Designing an antibody against a Brucellaceae DUF2293 protein

The target is a DUF2293 domain-containing protein from the Brucellaceae, possibly just one domain of it. The site is mostly helical, mixing aromatic and aliphatic side chains with many acidic ones.

Target sequence: MAVSAKRRKDIAQALTLLAPRMPFYDAEQIREAASAPHMRALTAQNAVRLAALAYIRHIYTDYDKLRDEGLDKDSALYWINDQVIEILNQWSATKLMSDSDHSIIP

The binder is an antibody Fv, starting as: VH: EVQLVESGGGLVQPDGSLRLSCAVSGYSILGLTSWNWIRQTPGKGLEWVASVNGIGSTYYNPSVKGRITISRDGSKNTFYLQMNSLRAEDTAVYYCAKESDVRGSRGLDVWGQGTLVTVSS VL: DIQLTQSPSSLSASVGDRVTITCRASKSLLLFRYNMLNWYQQKPGRAPKLLIYAASTLQSGVPSRFSGSGSGTDFTLTISSLQPEDFATYYCQQSRRLPSTFGQGTKVEIK

In silico complex, binder last:
């Protein structure tokens, strides 16, 4: 199912607001992920947040390698936290780090 | 340098509640590492209780899940342990501790002085 | 959960002795190239102090007479020449999996 032009624009604007120093290639990947049908019920901002954190986890951290080593999900998420924070800092993405809501990183 | 100071310990009745605080100076609790509560008893030794990290994710020992909540306040550079439905086995010295931000370590490199929690009738 | 068993539970030694404490894990503590095993010293009435991390790396400010070795499931803390200030209880800790767990401790007494 295709995402509307308005929805796509809202996602792009949210991404620019939340992560202004994100490299262009990463932004393209995250916009595509945030446009997925299963994210349609979320606000554009929340879709971008969820997509960005999942993207960082799989692309810029050892998460998948840790899971392949047999580490359970919680232990793997615990281990990669510093890698996630480093990327968020590089992207000036402080608004992605809400005080109360980060515990649900898929 | 980095210092952690616990407060809030004391005597509490069974099934009561208590909130511990750990004030942190010299390092941001929103940084690269995790912030922990560890408790110690003569019978069970050292036991990890809970952690909160720089992005706000929380983790709990199954032994305390459902009764204990870790939280943080970035504006005060302080993290907390809310303990509810307290039992005799929760009697311990409670330490707050910083996990090292050195990759591969995960050792607890800075500890507070400890605060005693006593649960008695 | 990963269980850690320390040996011995206590020991007495003289100043200058070489002291060896072992820690055995119920599962491997290897994660990539890291052995996720830490050693702590605790003196009465005080918080534990980190001595060794990643099985063998000395924490800053810790005397060089302390060393750690081992891999996988079997680890050793060695004090090459015991000093009076080394009277304490020593704990190993694994940080590979949640919940993080500690050994039961080894009390070192100076004769």
């Amino acid at each position: 199912m295709a995402v509307s032009a308005k929805r796509r624009k809202d996602i792009a604007q949210a991404l620019t607001l939340l992560a202004p120093r994100m490299p262009f290639y990463d932004a393209e990947q995250i916009r595509e992920a945030a446009s997925a049908p299963h994210m349609r019920a979320l606000t554009a901002q929340n879709a971008v947040r969820l997509a960005a954190l999942a993207y960082i986890r799989h692309i810029y951290t050892d998460y998948d390698k840790l899971r392949d080593e047999g580490l359970d999900k919680d232990s793997a998420l615990y281990w990669i936290n510093d890698q996630v924070i480093e990327i968020l800092n590089q992207w000036s993405a402080t608004k992605l780090m809400s005080d109360s809501d980060h515990s649900i990183i898929p | 340098e980095v210092q952690l100071v616990e407060s809030g310990g004391g005597l509490v009745q069974p099934d009561g509640s208590l909130r511990l605080s750990c004030a942190v100076s010299g390092y941001s609790i929103l940084g690269l590492t995790s912030w922990n509560w560890i408790r110690q008893t003569p019978g069970k030794g050292l036991e990890w209780v809970a952690s909160v990290n720089g992005i706000g994710s929380t983790y709990y020992n199954p032994s305390v899940k459902g009764r204990i909540t870790i939280s943080r306040d970035g504006s005060k550079n302080t993290f907390y342990l809310q303990m509810n439905s307290l039992r005799a086995e929760d009697t311990a010295v409670y330490y707050c501790a910083k996990e090292s931000d050195v990759r591969g370590s995960r050792g607890l490199d800075v500890w507070g002085q400890g605060t005693l929690v006593t649960v008695s009738s | 959960d990963i269980q850690l068993t320390q040996s011995p539970s206590s020991l007495s030694a003289s100043v200058g002795d070489r002291v060896t404490i072992t820690c055995r894990a119920s599962k491997s503590l290897l994660l990539f190239r890291y052995n996720m095993l830490n050693w702590y010293q605790q003196k009465p009435g005080r918080a534990p102090k980190l001595l060794i991390y990643a099985a063998s790396t000395l924490q800053s400010g810790v005397p060089s007479r302390f060393s750690g070795s081992g891999s996988g499931t079997d680890f050793t803390l060695t004090i090459s020449s015991l000093q009076p200030e080394d009277f304490a209880t020593y704990y190993c800790q694994q940080s590979r999996r949640l919940p993080s767990t500690f050994g039961q401790g080894t009390k070192v007494e100076i004769k």

Binder residues carry the prefix H: (heavy chain) or L: (light chain), and target residues carry none. Numbering is sequential along each chain, not an antibody scheme. Every structure here, and every gain, loss or tie, is computed rather than measured. Each step makes its replacements in the best design so far, the incumbent.

Step 1. In CDR-H2, H:Ser51 rests against Tyr78 and H:Gly56 grazes Asp99. What comes of changing H:Ser51 to Val and H:Gly56 to Asp?

Result: computed binding is about level, so the starting design stays. H:Val51 keeps the Tyr78 contact, while H:Asp56 puts like charges close together at Asp99. A new hydrogen bond from H:Arg72 to the Met97 backbone may offset this and some lost packing.

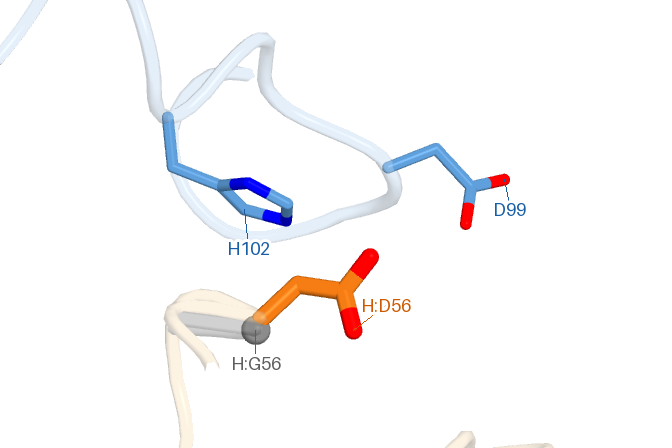
H:Gly56 to Asp near Asp99 and His102, with the old side chain gray, the new one orange and target residues blue. These views use one predicted model apiece and draw its polar contacts as dashes; the text follows the consensus of the predictions, so the two can differ.

Step 2. H:Arg106 in CDR-H3 forms a salt bridge with Asp82 and hydrogen-bonds to the Trp79 backbone; L:Arg97 in CDR-L3 pairs with Asp72. How does the design fare with H:Arg106 to His and L:Arg97 to Asn?

Result: the predicted effect is positive, and this becomes the incumbent. H:His106 lies against Tyr78 and Trp79, while L:Asn97 only brushes Leu71 and Ser75. Packing on aromatic rings may be worth more here than the lost salt bridges, which water competes for.

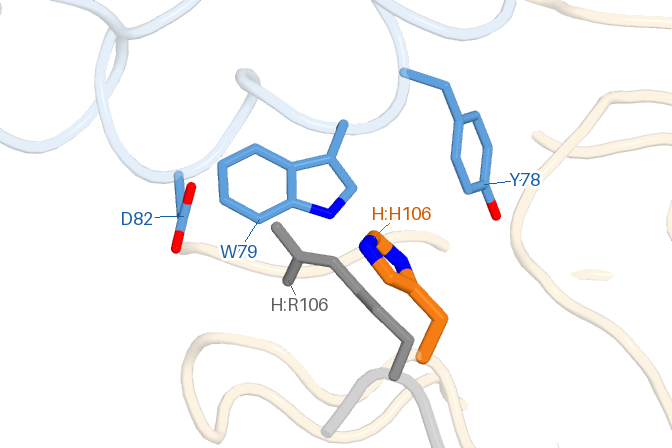
H:Arg106 to His, with Tyr78, Trp79 and Asp82.

Step 3. In CDR-H2, H:Ser57 skims His102 and Ile105, H:Thr58 touches His102, and H:Tyr59 covers Asp74, Leu77 and Tyr78. What follows from H:Ser57 to Arg, H:Thr58 to Arg and H:Tyr59 to His?

Result: the predicted effect is neutral, and nothing is kept. H:Arg57 reaches Leu77, Ile105 and the Pro106 backbone, H:Arg58 pairs with Asp101, and H:His59 hydrogen-bonds to Asp74 but leaves Leu77. H:Ser51 also loses Tyr78, so gains and losses may cancel.

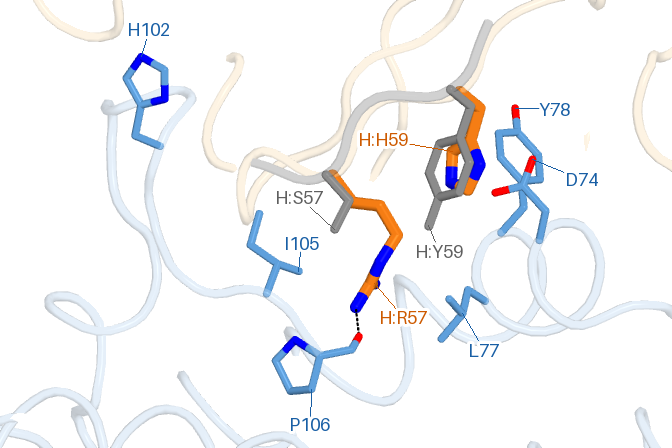
H:Tyr59 to His and H:Ser57 to Arg, with Asp74, Leu77, Tyr78, Ile105 and Pro106.

Step 4. In CDR-H1, H:Thr33 has no steady partner and H:Ser34 touches Tyr78. What do H:Thr33 to Ser and H:Ser34 to Ile do?

Result: computed binding goes up, and both replacements carry forward. H:Ile34 meets Asn81 as well as Tyr78, while H:Ser33 hardly reaches Asn81. The larger, nonpolar isoleucine probably fills space beside the tyrosine ring, though neither change is tested alone.

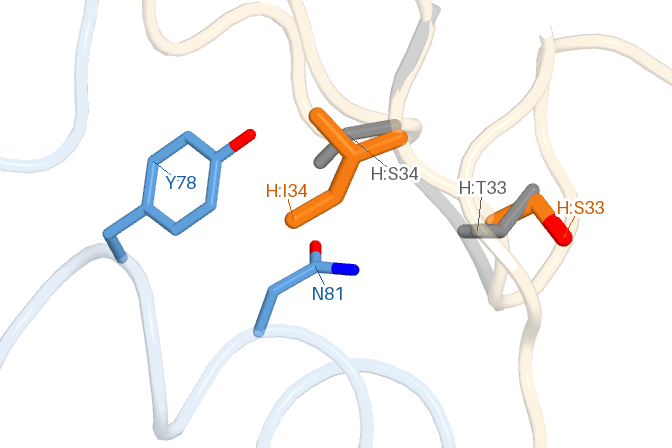
H:Ser34 to Ile and H:Thr33 to Ser, with Tyr78 and Asn81.

Step 5. H:Tyr59 still covers Asp74, Leu77 and Tyr78, and H:Val102 in CDR-H3 makes no lasting contact. Do H:Tyr59 to Phe and H:Val102 to Arg matter?

Result: the variant scores level with the incumbent and is set aside. H:Phe59 keeps the same neighbours, suggesting that the hydroxyl is dispensable. H:Arg102 finds no partner, although H:Arg103 gains a hydrogen bond to Gln83.

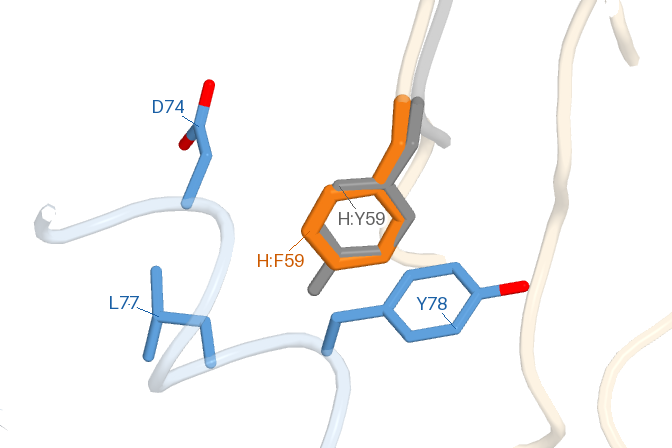
H:Tyr59 to Phe, with Asp74, Leu77 and Tyr78.

Step 6. H:Leu32 in CDR-H1 sits against Asp82 and Ile85, its backbone hydrogen-bonded to Asn81. H:Glu99 in CDR-H3 touches and hydrogen-bonds to Tyr78. What happens with H:Leu32 to Lys, H:Glu99 to Ala and, again, H:Tyr59 to Phe?

Result: this design scores above the incumbent and replaces it. H:Lys32 keeps the leucine's contacts and adds a salt bridge to Glu86. H:Ala99 nearly lets go of Tyr78, and H:Phe59 packs as before. Adding a positive charge and removing a negative one plausibly suits this acidic surface, but the credit cannot be divided.

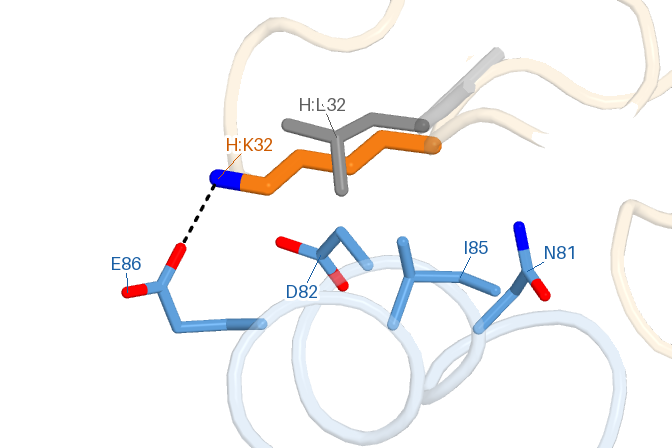
H:Leu32 to Lys, with Asn81, Asp82, Ile85 and Glu86.

Step 7. H:Gly31 in CDR-H1 brushes Asn81 and Ile85, and H:His106 lies on Tyr78 and Trp79. Where do H:Gly31 to Phe and H:His106 to Leu lead?

Result: computed binding hardly moves, and the incumbent holds. H:Phe31 reaches Ile85 and Asn89, while H:Ile55 slips off Val84. H:Leu106 touches both aromatic residues, so packing there may not require a ring.

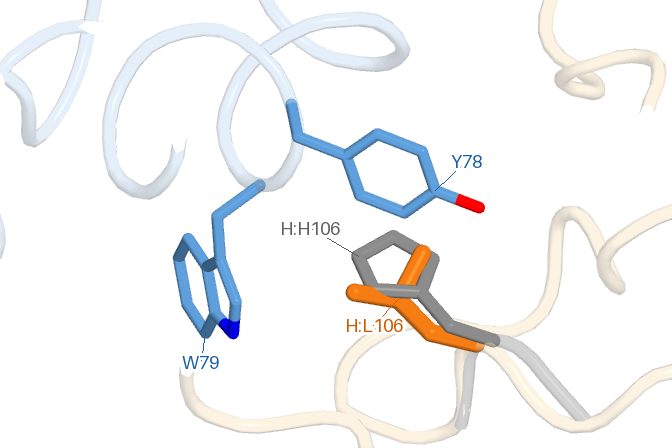
H:His106 to Leu, with Tyr78 and Trp79.

Step 8. L:Leu31 in CDR-L1 nestles among Leu66, Glu69, Leu71 and Trp79, and H:Phe59 spans Asp74, Leu77 and Tyr78. What is the effect of H:Phe59 to Leu with L:Leu31 to Asn?

Result: computed binding goes down sharply, and both are dropped. L:Asn31 makes only glancing contacts, and H:Leu59 misses Leu77. A polar amide is probably a poor fit for the largely hydrophobic patch around Trp79, though losing the ring at H:59 may contribute.

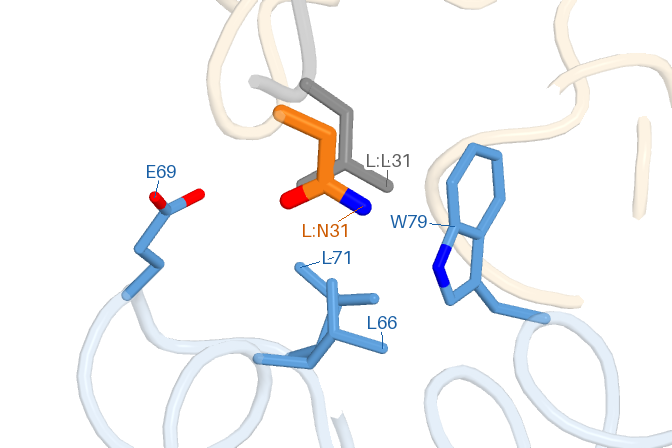
L:Leu31 to Asn, with Leu66, Glu69, Leu71 and Trp79.

Step 9. H:Lys32 pairs with Glu86 while touching Asn81, Asp82 and Ile85, and L:Met36 in CDR-L1 leans on Trp79. How do H:Lys32 to Thr and L:Met36 to Trp compare?

Result: the variant scores far below the incumbent and is discarded. H:Thr32 loses Glu86 but retains the other contacts. L:Trp36 still meets Trp79, yet L:Tyr34 loses that residue and L:Phe32 loses Glu69. The missing salt bridge, crowding by the bulky indole, or both could be responsible.

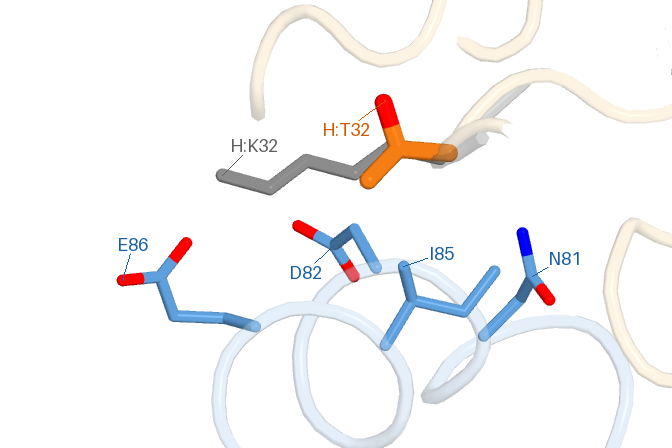
H:Lys32 to Thr, with Asn81, Asp82, Ile85 and Glu86.

Step 10. L:Phe32 in CDR-L1 lies across Asp62, Lys65, Leu66, Glu69 and Trp79, while L:Arg96 in CDR-L3 skims Glu69, Leu71 and Ser75. What about L:Phe32 to Trp and L:Arg96 to Trp?

Result: the predicted effect is negligible, so neither is kept. L:Trp32 covers the same surface and hydrogen-bonds to Glu69, and L:Trp96 settles on Leu71. The contacts do not explain why these additions bring no gain.

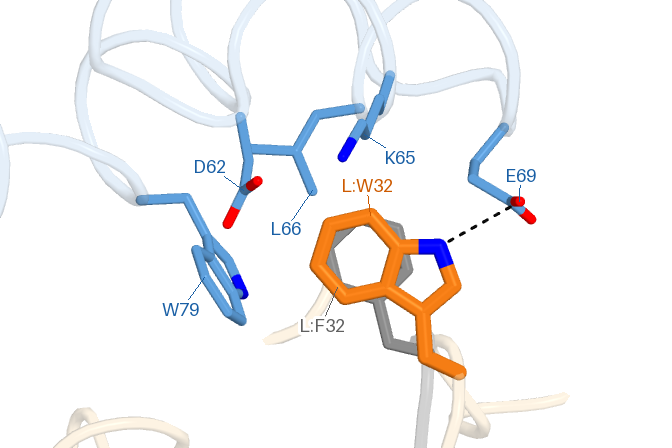
L:Phe32 to Trp, with Asp62, Lys65, Leu66, Glu69 and Trp79.

Step 11. L:Leu31 and L:Phe32 share Leu66, Glu69 and Trp79 as partners. What comes of L:Leu31 to Phe together with L:Phe32 to Tyr?

Result: the predicted effect is negative, and the incumbent stays. L:Phe31 loses Leu71, and L:Tyr32 retains only Lys65 and Leu66. These neighbouring rings may be unable to seat themselves together.

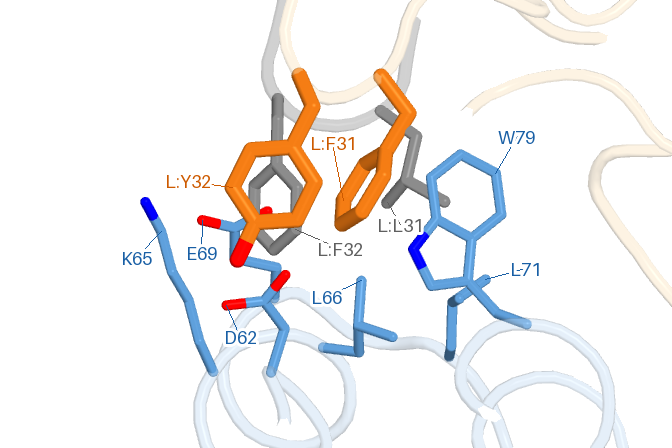
L:Phe32 to Tyr and L:Leu31 to Phe, with Asp62, Lys65, Leu66, Glu69, Leu71 and Trp79.

Step 12. H:Ser57 grazes Ile105, and L:Asn97 grazes Leu71 and Ser75. How do H:Ser57 to Tyr and L:Asn97 to Leu turn out?

Result: the variant scores about even with the incumbent, which remains. H:Tyr57 rests on Leu77 and Ile105, and L:Leu97 on Leu71, while L:Leu31 loses Glu69. As in step 3, added bulk at H:57 comes without a net gain, perhaps because it lies at the rim.

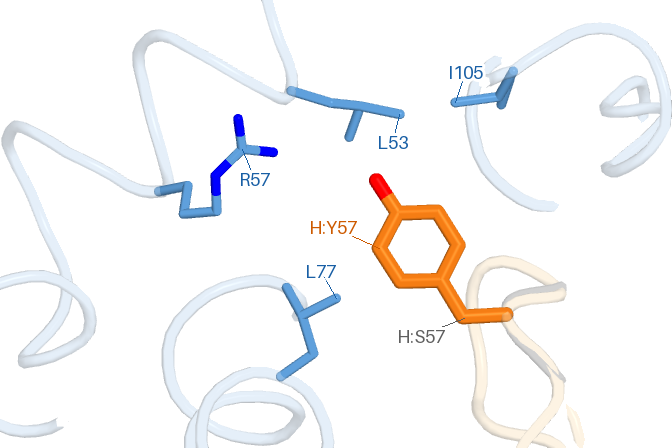
H:Ser57 to Tyr, with Leu53, Arg57, Leu77 and Ile105.

Step 13. H:Gly54 in CDR-H2 lightly touches Asn81, Ile85 and Met97, and L:Leu31 occupies its patch by Trp79. What do H:Gly54 to Pro and L:Leu31 to Arg bring?

Result: computed binding goes down, and the pair is rejected. H:Pro54 presses on Asn81 and Ile85, while H:Lys32 loses Asp82 and its Glu86 salt bridge. L:Arg31 keeps the hydrophobic neighbours but loses Glu69. Rigid proline may shift the heavy-chain loops, and a charge may sit poorly among leucines.

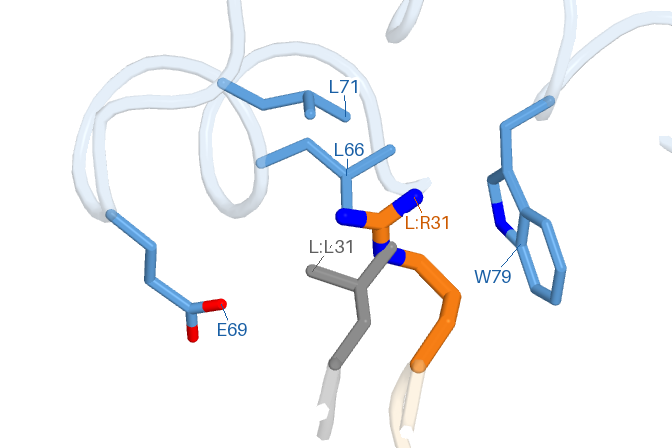
L:Leu31 to Arg, with Leu66, Glu69, Leu71 and Trp79.

Step 14. Like L:Leu31, L:Tyr34 in CDR-L1 contacts Trp79. What follows from L:Leu31 to Phe, this time with L:Tyr34 to Arg?

Result: the design scores below the incumbent and is not kept. L:Phe31 holds all the leucine's partners, but L:Arg34 has no stable contact. Lost aromatic packing on Trp79 is a likely cost, though L:Phe31 appears in step 11 too and may share the blame.

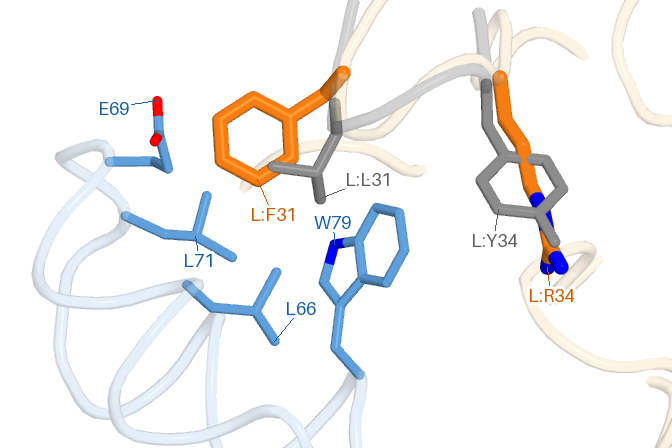
L:Leu31 to Phe and L:Tyr34 to Arg, with Leu66, Glu69, Leu71 and Trp79.

Step 15. H:Ser33 skims Asn81, H:Phe59 covers Asp74, Leu77 and Tyr78, and H:His106 lies on Tyr78 and Trp79. What if their starting residues return, with H:Ser33 to Thr, H:Phe59 to Tyr and H:His106 to Arg?

Result: the predicted effect is strongly negative, and the incumbent stands. H:Thr33 makes a backbone hydrogen bond to Asn81, and H:Tyr59 keeps the same neighbours. H:Arg106 regains Asp82 and the Trp79 backbone but no longer packs on Trp79, and H:Lys32 loses Asp82. Together with step 2, this points to the arginine, without isolating it.

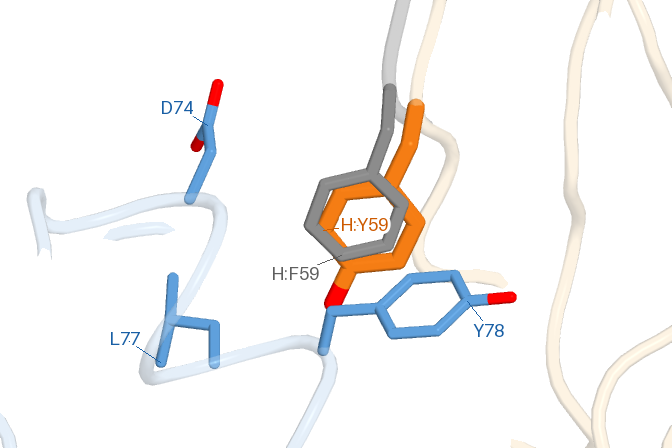
H:Phe59 to Tyr, with Asp74, Leu77 and Tyr78.

Step 16. L:Leu31 and L:Met36 both lean on Trp79, the former also on Leu66, Glu69 and Leu71. What results from L:Leu31 to Ile and L:Met36 to Leu?

Result: computed binding is essentially unchanged, as is the incumbent. Both new residues keep Trp79, and L:Ile31 keeps both leucines, though it and L:Phe32 lose Glu69. Aliphatic side chains of similar size seem interchangeable here.

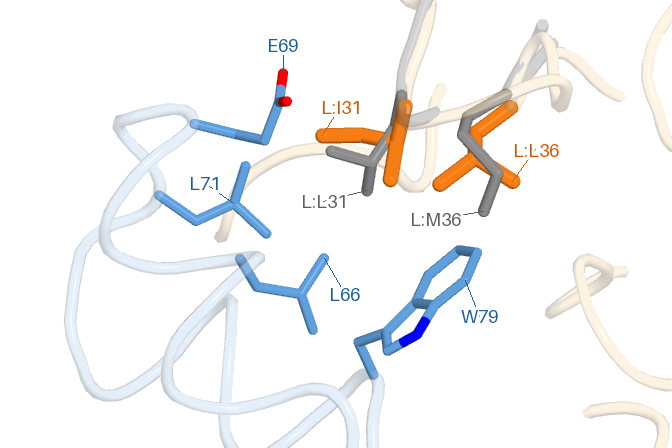
L:Leu31 to Ile and L:Met36 to Leu, with Leu66, Glu69, Leu71 and Trp79.

The best design is the one from step 6, which includes the replacements of steps 2 and 4. Its predicted binding is far above the start's, and its interface is modelled with confidence.

Final sequence: VH: EVQLVESGGGLVQPDGSLRLSCAVSGYSILGKSIWNWIRQTPGKGLEWVASVNGIGSTFYNPSVKGRITISRDGSKNTFYLQMNSLRAEDTAVYYCAKASDVRGSHGLDVWGQGTLVTVSS VL: DIQLTQSPSSLSASVGDRVTITCRASKSLLLFRYNMLNWYQQKPGRAPKLLIYAASTLQSGVPSRFSGSGSGTDFTLTISSLQPEDFATYYCQQSRNLPSTFGQGTKVEIK

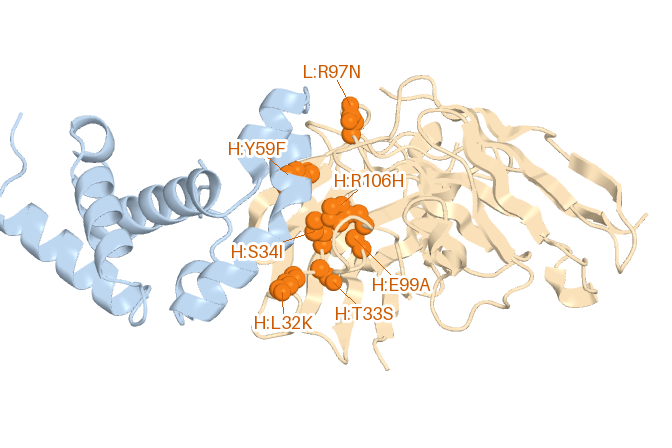
The final complex, with the target pale blue, the binder pale orange and side chains that differ from the start as orange spheres.

For this target, the predictions favor close packing around Tyr78 and Trp79. Tyr78 takes isoleucine at H:34, an aromatic ring at H:59, and histidine or leucine at H:106, with L:Leu98 alongside and a hydrogen bond from H:Asn36. The patch of Trp79, Leu66 and Leu71 suits leucine or isoleucine at L:31, phenylalanine or tryptophan at L:32, tyrosine at L:34, and methionine or leucine at L:36.

Around that core, the predictions favor well-placed positive charges, H:Lys32 for Glu86 and H:Arg103 for Asp62 and Asp82, with H:Asn53 hydrogen-bonding to Asn81 and a small, uncharged H:Ala99. They argue against arginine at H:106 or L:34, polar or aromatic residues at L:31, tryptophan at L:36, proline at H:54 and shortening H:Lys32, although each is seen only alongside other replacements. Extra contacts at the rim bring no predicted gain.